The target is a glutathione S-transferase family protein from an unclassified Pseudomonas, possibly just one domain of it.

Target sequence: MLQILGKASSINVRKVLWTCAELGLSFEREDWGSGFKSTHSLDFLALNPNAMVPVIKDDDFVLWESNSIIRYLANRYGGQFLYPAAPIERARIDQWIDWQASEMNRAWSYAFSGLVRHSRTHQDRDAITESCRDWARHIGILNQALESTGGYVAGDQF

Starting minibinder: MISKEDIKILRELKEDFKELKEKFKNLKSNPMYLNLIDISLYIAIELSEYMLEEILDDVEDDDDD

A model of the two together, with the target as the first chain:
Amino acid sequence: MLQILGKASSINVRKVLWTCAELGLSFEREDWGSGFKSTHSLDFLALNPNAMVPVIKDDDFVLWESNSIIRYLANRYGGQFLYPAAPIERARIDQWIDWQASEMNRAWSYAFSGLVRHSRTHQDRDAITESCRDWARHIGILNQALESTGGYVAGDQF
Amino acid sequence: MISKEDIKILRELKEDFKELKEKFKNLKSNPMYLNLIDISLYIAIELSEYMLEEILDDVEDDDDD
């Protein structure tokens, strides 16, 4: 039985839900996170010490990190059409997924904290402007990559 | 507080998102091209666009004073 821990409005939970839909997987989902059961409870921290959703339980196997989860589901449940096994094709997918989780998220993080969440420690004007410029630059990188491949980030075809 | 320079950058970014979403629309119309990159990036793009609209809506309300 596949269980998904995390509220459906969480963007990273939606990533897992979409992957399950493409694989035709049945699952049960429990609401965890802001507005629901606390991810700081001892029961949740025993599953994910970072106190973040999503977490999956595939029978006794527990896994967190949404990009690791979608790779696992594709590998486990016949998802070679989503995540090919050929090393070059897989490496091209991995570089963009890793880039999304690191560089893209870092780029808008300060601006988001300061402008959307109104964090008092994220109000440096130059840092906000630099974050906005970084954000725009990273979206530009992605636009250029899609243009160069005719609409496919991972290259020519799967 | 958001500056005029930040607003300019974010408005240009909004146009880049329109272009980007058109490119992803083509991917959704042909599922043979879907892979984990598209799932991860499309979801991240939806979040980014939502945040951008939140910021710009606040600015436009202030300008209407």
């Amino acid at each position: 039985m596949l269980q998904i821990l995390g509220k459906a409005s969480s963007i990273n939970v939606r990533k897992v839900l979409w992957t399950c839909a493409e694989l035709g997987l049945s699952f049960e989902r429990e609401d965890w996170g802001s507005g629901f059961k606390s991810t700081h409870s001892l029961d949740f921290l025993a599953l994910n010490p970072n106190a973040m959703v999503p977490v999956i339980k595939d029978d006794d196997f527990v896994l967190w990190e949404s990009n690791s989860i979608i790779r696992y589901l594709a590998n486990r449940y016949g998802g070679q059409f989503l995540y090919p096994a050929a090393p070059i094709e897989r490496a091209r997918i991995d570089q963009w997924i890793d880039w999304q989780a690191s560089e893209m998220n870092r780029a808008w993080s300060y601006a988001f904290s300061g402008l959307v969440r109104h964090s008092r420690t994220h109000q440096d004007r130059d840092a906000i402007t630099e974050s906005c410029r970084d954000w725009a630059r990273h979206i530009g990188i992605l636009n250029q990559a899609l243009e160069s491949t005719g609409g496919y980030v991972a290259g020519d075809q799967f | 507080m958001i500056s005029k320079e930040d607003i300019k950058i974010l408005r240009e970014l909004k146009e880049d998102f329109k272009e980007l979403k058109e490119k992803f629309k083509n991917l959704k119309s042909n599922p043979m091209y879907l892979n984990l990159i598209d799932i991860s990036l499309y979801i991240a793009i939806e979040l980014s666009e939502y945040m951008l609209e939140e910021i710009l809506d606040d600015v436009e309300d202030d300008d209407d004073d």

All structures and outcomes here were predicted by computation, and none was measured in an experiment.

## P31R/I43S/M51K

With P31R/I43S/M51K, the binder was more likely to bind, by the model, and this mutant became the best design so far. In the binder's loop, R31 grazed target A154, where proline had made no lasting contact. In helix 2, the smaller S43 kept target K15 but gave up I11 and W18. Binder K51 lay against target W108, F112 and W135 as methionine had, despite bringing a positive charge near target R117. Lysine's long hydrocarbon stem can probably stand in for methionine on these rings, but the gain could not be assigned to any one substitution.

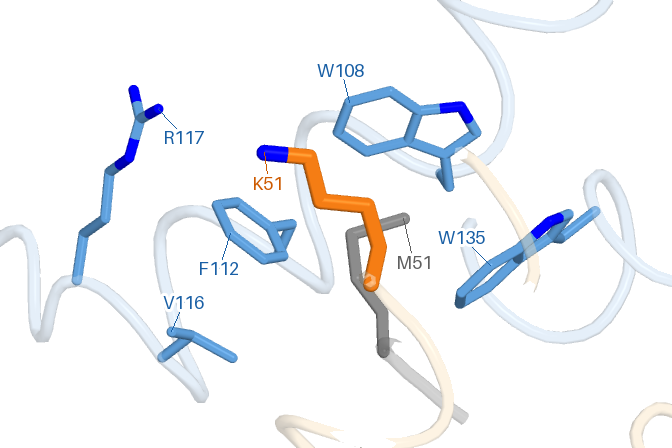
M51K beside target W108, F112, V116, R117 and W135, with the old side chain in gray, the new one in orange and target residues in blue. Here and below, any dashes link polar atoms that lie close in one sampled model; only those that persist from model to model count as bonds in the text.

## M1S

M1S left the modelled interaction about as strong as before and was not kept. At the binder's N-terminus, methionine had only brushed target L115, Q123 and R125, while S1 made a backbone hydrogen bond to R125. The side chain at this loose end appeared to matter little.

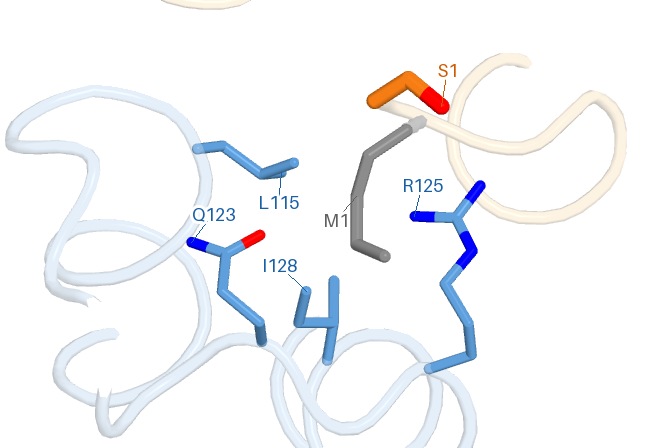
M1S with target L115, Q123, R125 and I128.

## L13P

L13P weakened the modelled interaction. In binder helix 1, leucine had rested against target W135, A136 and I139, and proline no longer reached W135. Further along, binder L20 lost target I139 and L142. Proline lacks the backbone NH needed for helical hydrogen bonding, so it may have disturbed the helix as well as covering less hydrophobic surface.

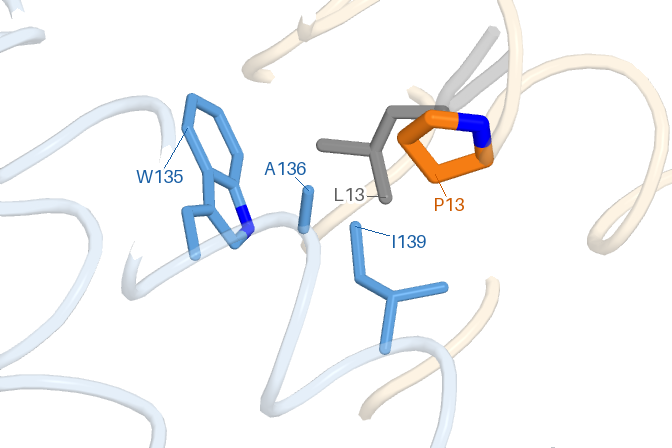
L13P with target W135, A136 and I139.

## L36K

The L36K mutant was far less likely to bind, by the model. At the start of binder helix 2, leucine had nestled among target I70, R71, L82 and Y83, with a hydrogen bond between its backbone and that of L82. Lysine held none of these, the binder shifted position, and helix 1 lost contacts with target T129, W135 and I139. This largely hydrophobic pocket probably anchored the binder and could not accommodate the charge.

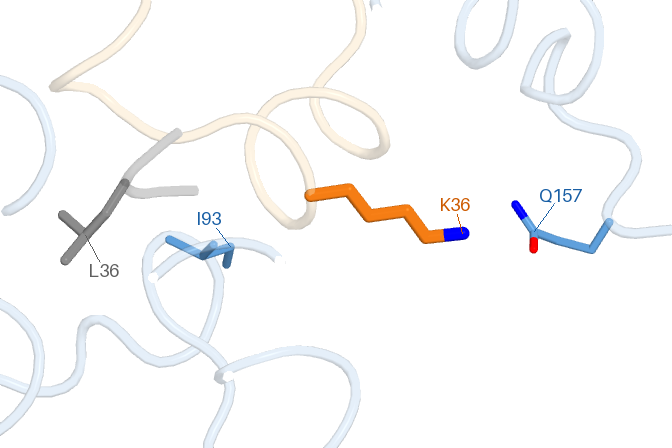
L36K with target I93 and Q157, the old binder laid onto the new pose.

## I9V/L36Y/L41F

Combining I9V/L36Y/L41F made the modelled interaction much weaker, and the binder could not be placed reliably on the target. Binder I9 had touched target C132 and R133, binder L36 had filled the pocket by target L82, and binder L41 had met target W96 and Q100. Two aromatic rings close together in helix 2 may have been too bulky, but no new contacts were available to test that idea.

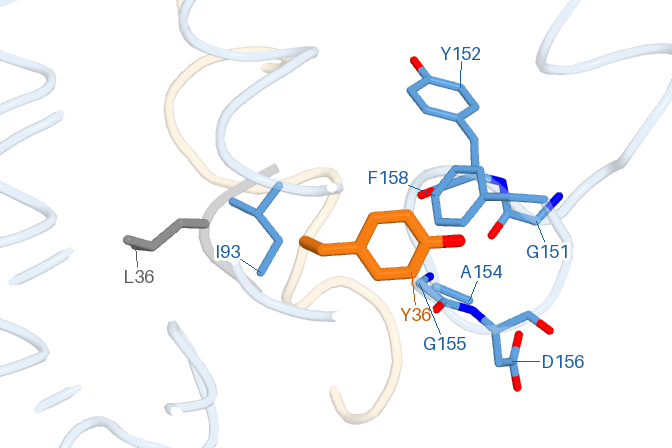
L36Y with target I93, G151, Y152, A154, G155, D156 and F158, the mutant laid onto the earlier design's pose.

## I2W/D6Q/K51V

I2W/D6Q/K51V made binding less likely, by the model. Near the binder's N-terminus, W2 kept target L115 and added R125 and I128. Binder Q6 retained the hydrogen bond to target T129 and added one to the backbone of R125, but lost C132. In helix 2, V51 gained target V116 and lost W108, while binder L10 and L52 came away from target W135. Looser contact with these tryptophans may have outweighed the additions, though the substitutions were not tested separately.

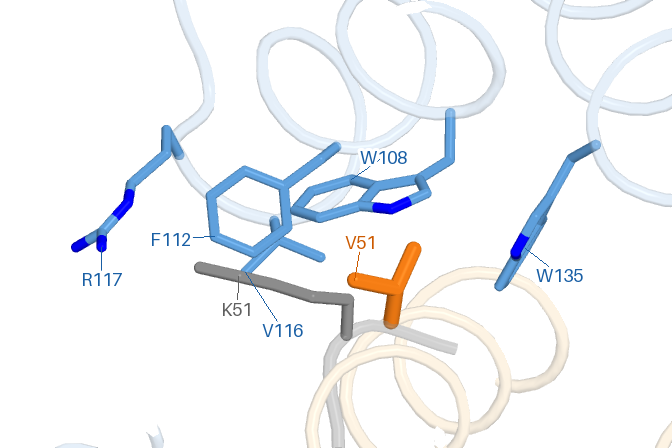
K51V with target W108, F112, V116, R117 and W135.

## L10Q/Y42F/I55F

For L10Q/Y42F/I55F, the modelled interaction was far weaker, and the position of the binder became uncertain. Binder L10 in helix 1 and I55 in helix 2 had both touched target W135, with L10 also meeting C132 and I55 meeting L115 and V116. Binder Y42 had leaned on target W18. A polar glutamine and a bulky phenylalanine around W135 could have spoiled that hydrophobic cluster, although the lost hydroxyl at binder position 42 could not be ruled out.

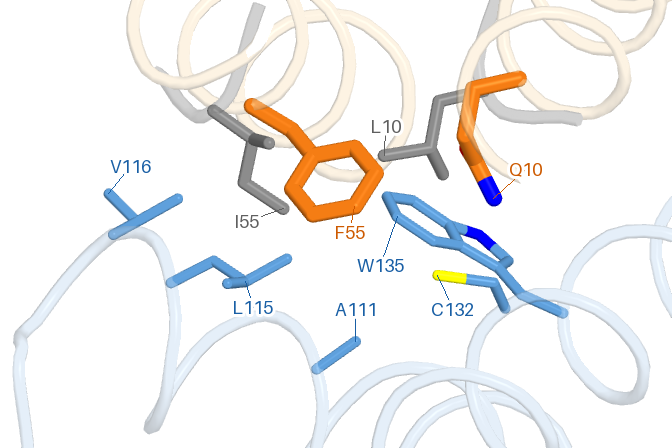
I55F and L10Q with target A111, L115, V116, C132 and W135.

## L36Y

On its own, L36Y gave a weaker modelled interaction. Tyrosine kept leucine's neighbours, target I70, R71, L82 and Y83, reached I93 and I97, and hydrogen-bonded to the backbone of N67 and R71. However, the backbone hydrogen bond to target L82 disappeared, and binder L34 lost target E22. The larger ring may have displaced the binder's main chain. Both lysine and tyrosine lost that backbone bond, suggesting that leucine's fit helped hold it in place.

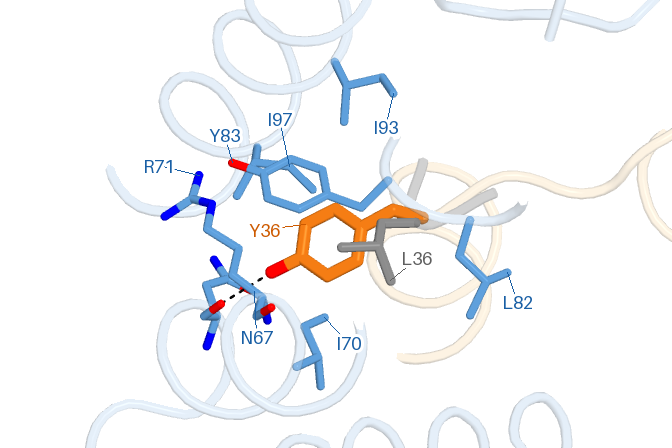
L36Y with target N67, I70, R71, L82, Y83, I93 and I97.

## L41K

By the model, L41K was less likely to bind than the best design so far. In binder helix 2, lysine kept target W96 and exchanged Q100 for L142. Nearby, binder I37 lost target V153 and binder A44 lost Q100. The new charge sat among hydrophobic side chains with no salt bridge to offset it, a plausible cause of the decline.

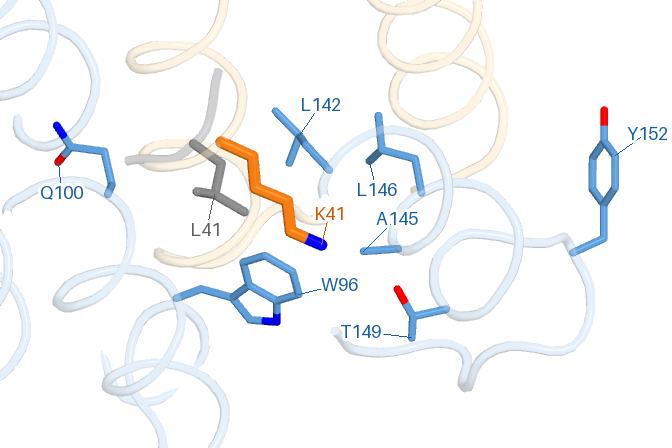
L41K with target W96, Q100, L142, A145, L146, T149 and Y152.

## R31V/S43E/L47F

The modelled interaction got weaker with R31V/S43E/L47F. In the binder's loop, V31 lost arginine's faint contact with target A154. In helix 2, E43 kept target K15, added I11 and formed a salt bridge with R14, while F47 extended from I11 to W108 and F112. Binder E46 lost target I11, and binder K51 was no longer close to the like charge of target R117. Much of this looked favorable, so the contacts did not explain the result.

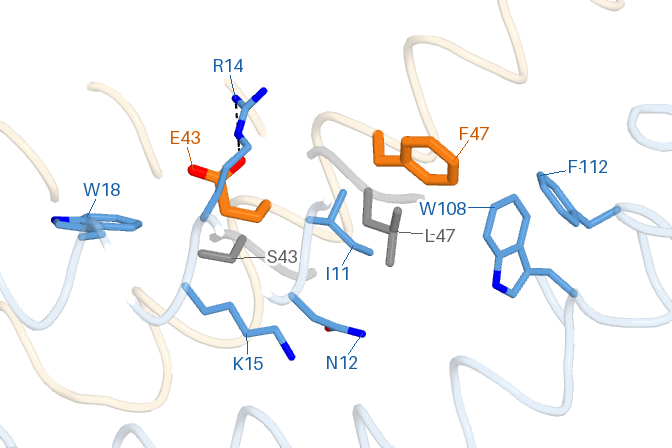
S43E and L47F with target I11, N12, R14, K15, W18, W108 and F112.

## L34F

L34F lowered the likelihood of binding, by the model. Leucine in the binder's loop had touched target W18, E22 and L82, whereas phenylalanine kept W18 and E22 but lost L82. Losing that contact, right beside the pocket holding binder L36, may have mattered.

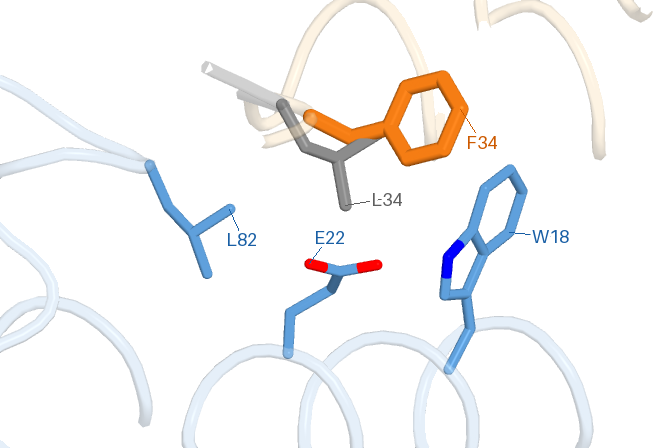
L34F with target W18, E22 and L82.

## K51E

Reversing a charge with K51E weakened the modelled interaction. Glutamate in binder helix 2 might have been expected to suit nearby target R117, but no salt bridge formed. It kept target W108 and F112 and lost W135. Methionine and lysine had each spanned this aromatic patch, while valine and glutamate each missed part of it, so reach probably counted for more than matching the charge.

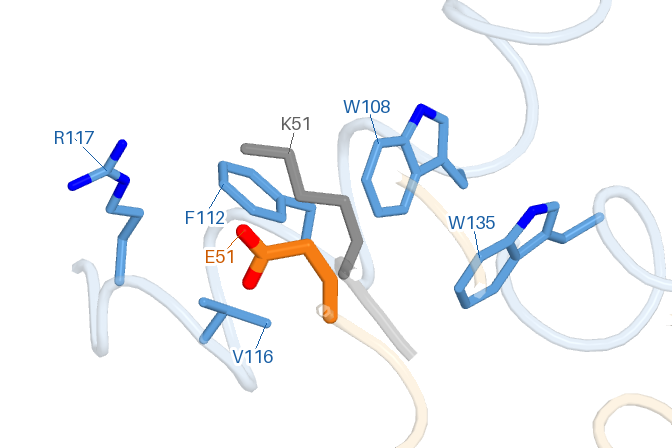
K51E with target W108, F112, V116, R117 and W135.

## F17G

F17G made no clear difference to the modelled interaction and was not carried forward. In binder helix 1, phenylalanine had touched target W135 and I139, and glycine touched neither. Binder L20 moved from target I139 to L146, and binder L27 gained target G151. These adjustments may have compensated, or the ring may have contributed little to begin with.

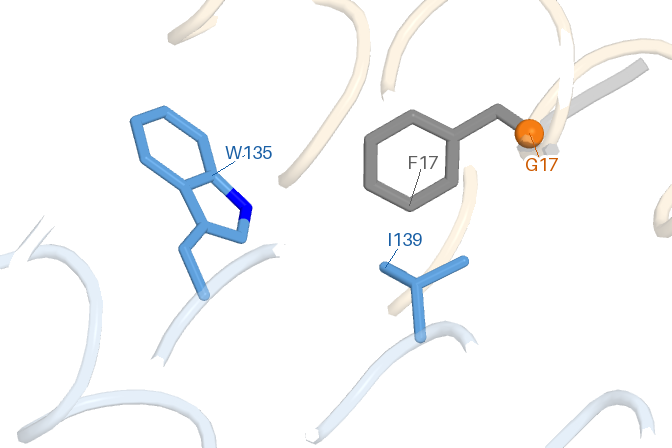
F17G with target W135 and I139.

## I9K

With I9K, the binder was less likely to bind, by the model. Isoleucine in helix 1 had lain against target C132 and R133, but lysine found no stable partner. Binder E5 also lost its salt bridge to R133, and binder D6 lost its hydrogen bond to target T129. Removing a hydrophobic contact and placing a positive charge near R133 probably loosened this end of the helix.

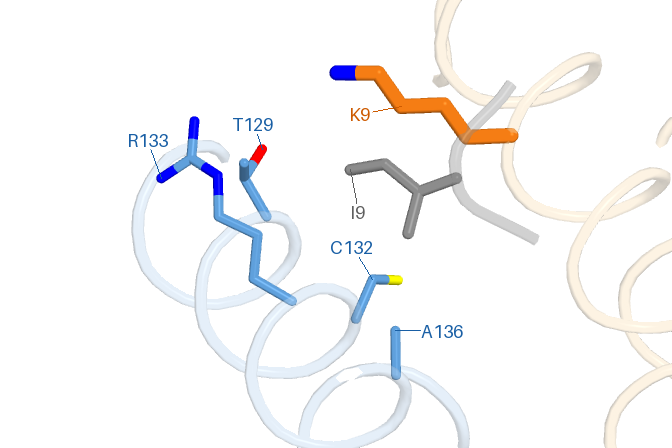
I9K with target T129, C132, R133 and A136.

## D38I

D38I strengthened the modelled interaction and became the best design so far. Aspartate in binder helix 2 had only skimmed target W18 and V153, and isoleucine only skimmed W18. Binder L27 gained target G151, while binder I37 lost V153. These small changes did not explain the improvement, though removing a charge from a largely hydrophobic neighbourhood may have helped.

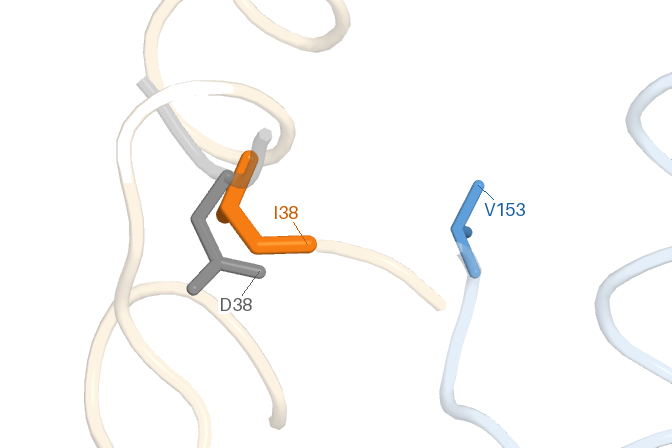
D38I with target V153.

## L34F with I38 present

Added to the design carrying D38I, L34F left the binder about as likely to bind, by the model, and was not kept. In this background, the binder's loop leucine touched target E22 and L82, and phenylalanine kept both while adding W18. Binder N35 gained target I93, and binder I39 gained target T19. Retaining L82 may be why the substitution was tolerated here when it had been harmful earlier.

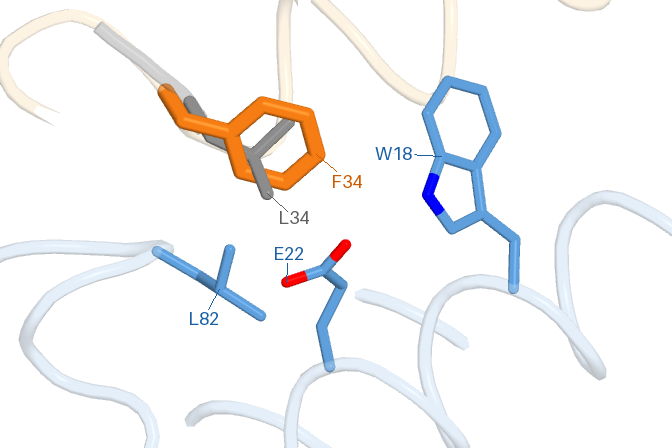
L34F in the D38I background, with target W18, E22 and L82.

## I37A

The modelled interaction got stronger with I37A, making this mutant the best design so far. Early in binder helix 2, isoleucine had contacted target I93 and W96, while alanine kept only I93. Binder N35 gained I93, and binder L27 lost target G151. The smaller side chain may have relieved crowding next to binder L36, and alanine also favors a helix more than isoleucine does.

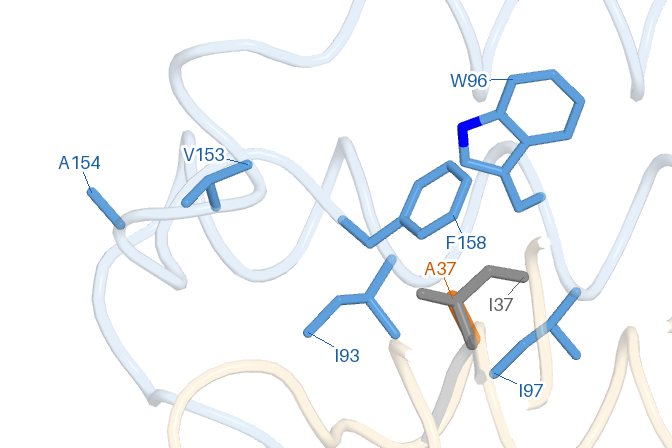
I37A with target I93, W96, I97, V153, A154 and F158.

## A44L

A44L made the binder less likely to bind, by the model. Midway along helix 2, alanine had sat against target Q100 and M104, and leucine additionally reached I11 and W108. Meanwhile, binder S40 lost its hydrogen bond to target N67, and binder D16 lost its backbone hydrogen bond to target N143. The extra bulk probably wedged the binder away from these partners.

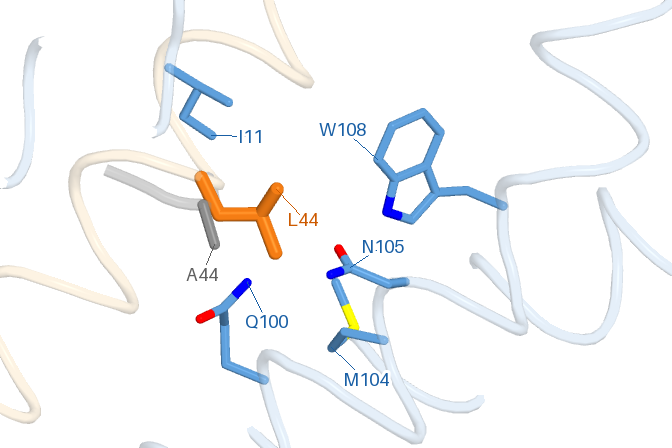
A44L with target I11, Q100, M104, N105 and W108.

## What the predictions favor

The best design overall carried P31R/I37A/D38I/I43S/M51K. It was far more likely to bind than the starting design, by the model, and its interface was predicted with confidence.

Final sequence: MISKEDIKILRELKEDFKELKEKFKNLKSNRMYLNLAIISLYSAIELSEYKLEEILDDVEDDDDD

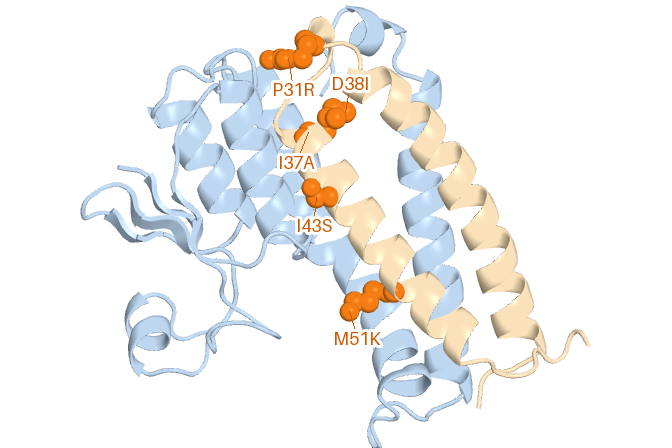
The whole final complex, with the target in pale blue, the binder in pale orange and side chains that differ from the start as orange spheres.

The predictions favored a binder that laid two helices along a mostly hydrophobic surface. In helix 2, position 36 was best as leucine, fitting among target I70, R71, L82 and Y83 and keeping the backbone hydrogen bond to L82. Binder positions 37 and 44 did better with alanine than with a larger side chain, 38 with isoleucine than aspartate, and 41 with leucine than lysine. Binder position 51 appeared to need a long side chain spanning target W108, F112 and W135.

In helix 1, the predictions favored hydrophobic I9 against target C132 and R133, and L13 against W135, A136 and I139. Binder L10 and I55 also met target W135, though neither was tested alone. Polar contacts in the final design included binder E5 with target R133, D6 with T129, K23 with N143 and E147, R31 with E22, S40 with N67 and Q100, and E46 with R14. Binder positions 1 and 17 tolerated smaller residues, and the effect at 34 depended on the background.

The changes to avoid, by the model, were lysine at binder positions 9, 36 and 41, proline at 13, glutamate at 51, and extra bulk at 36 or 44. Added contacts often failed to help, particularly when existing hydrogen bonds were lost along the way.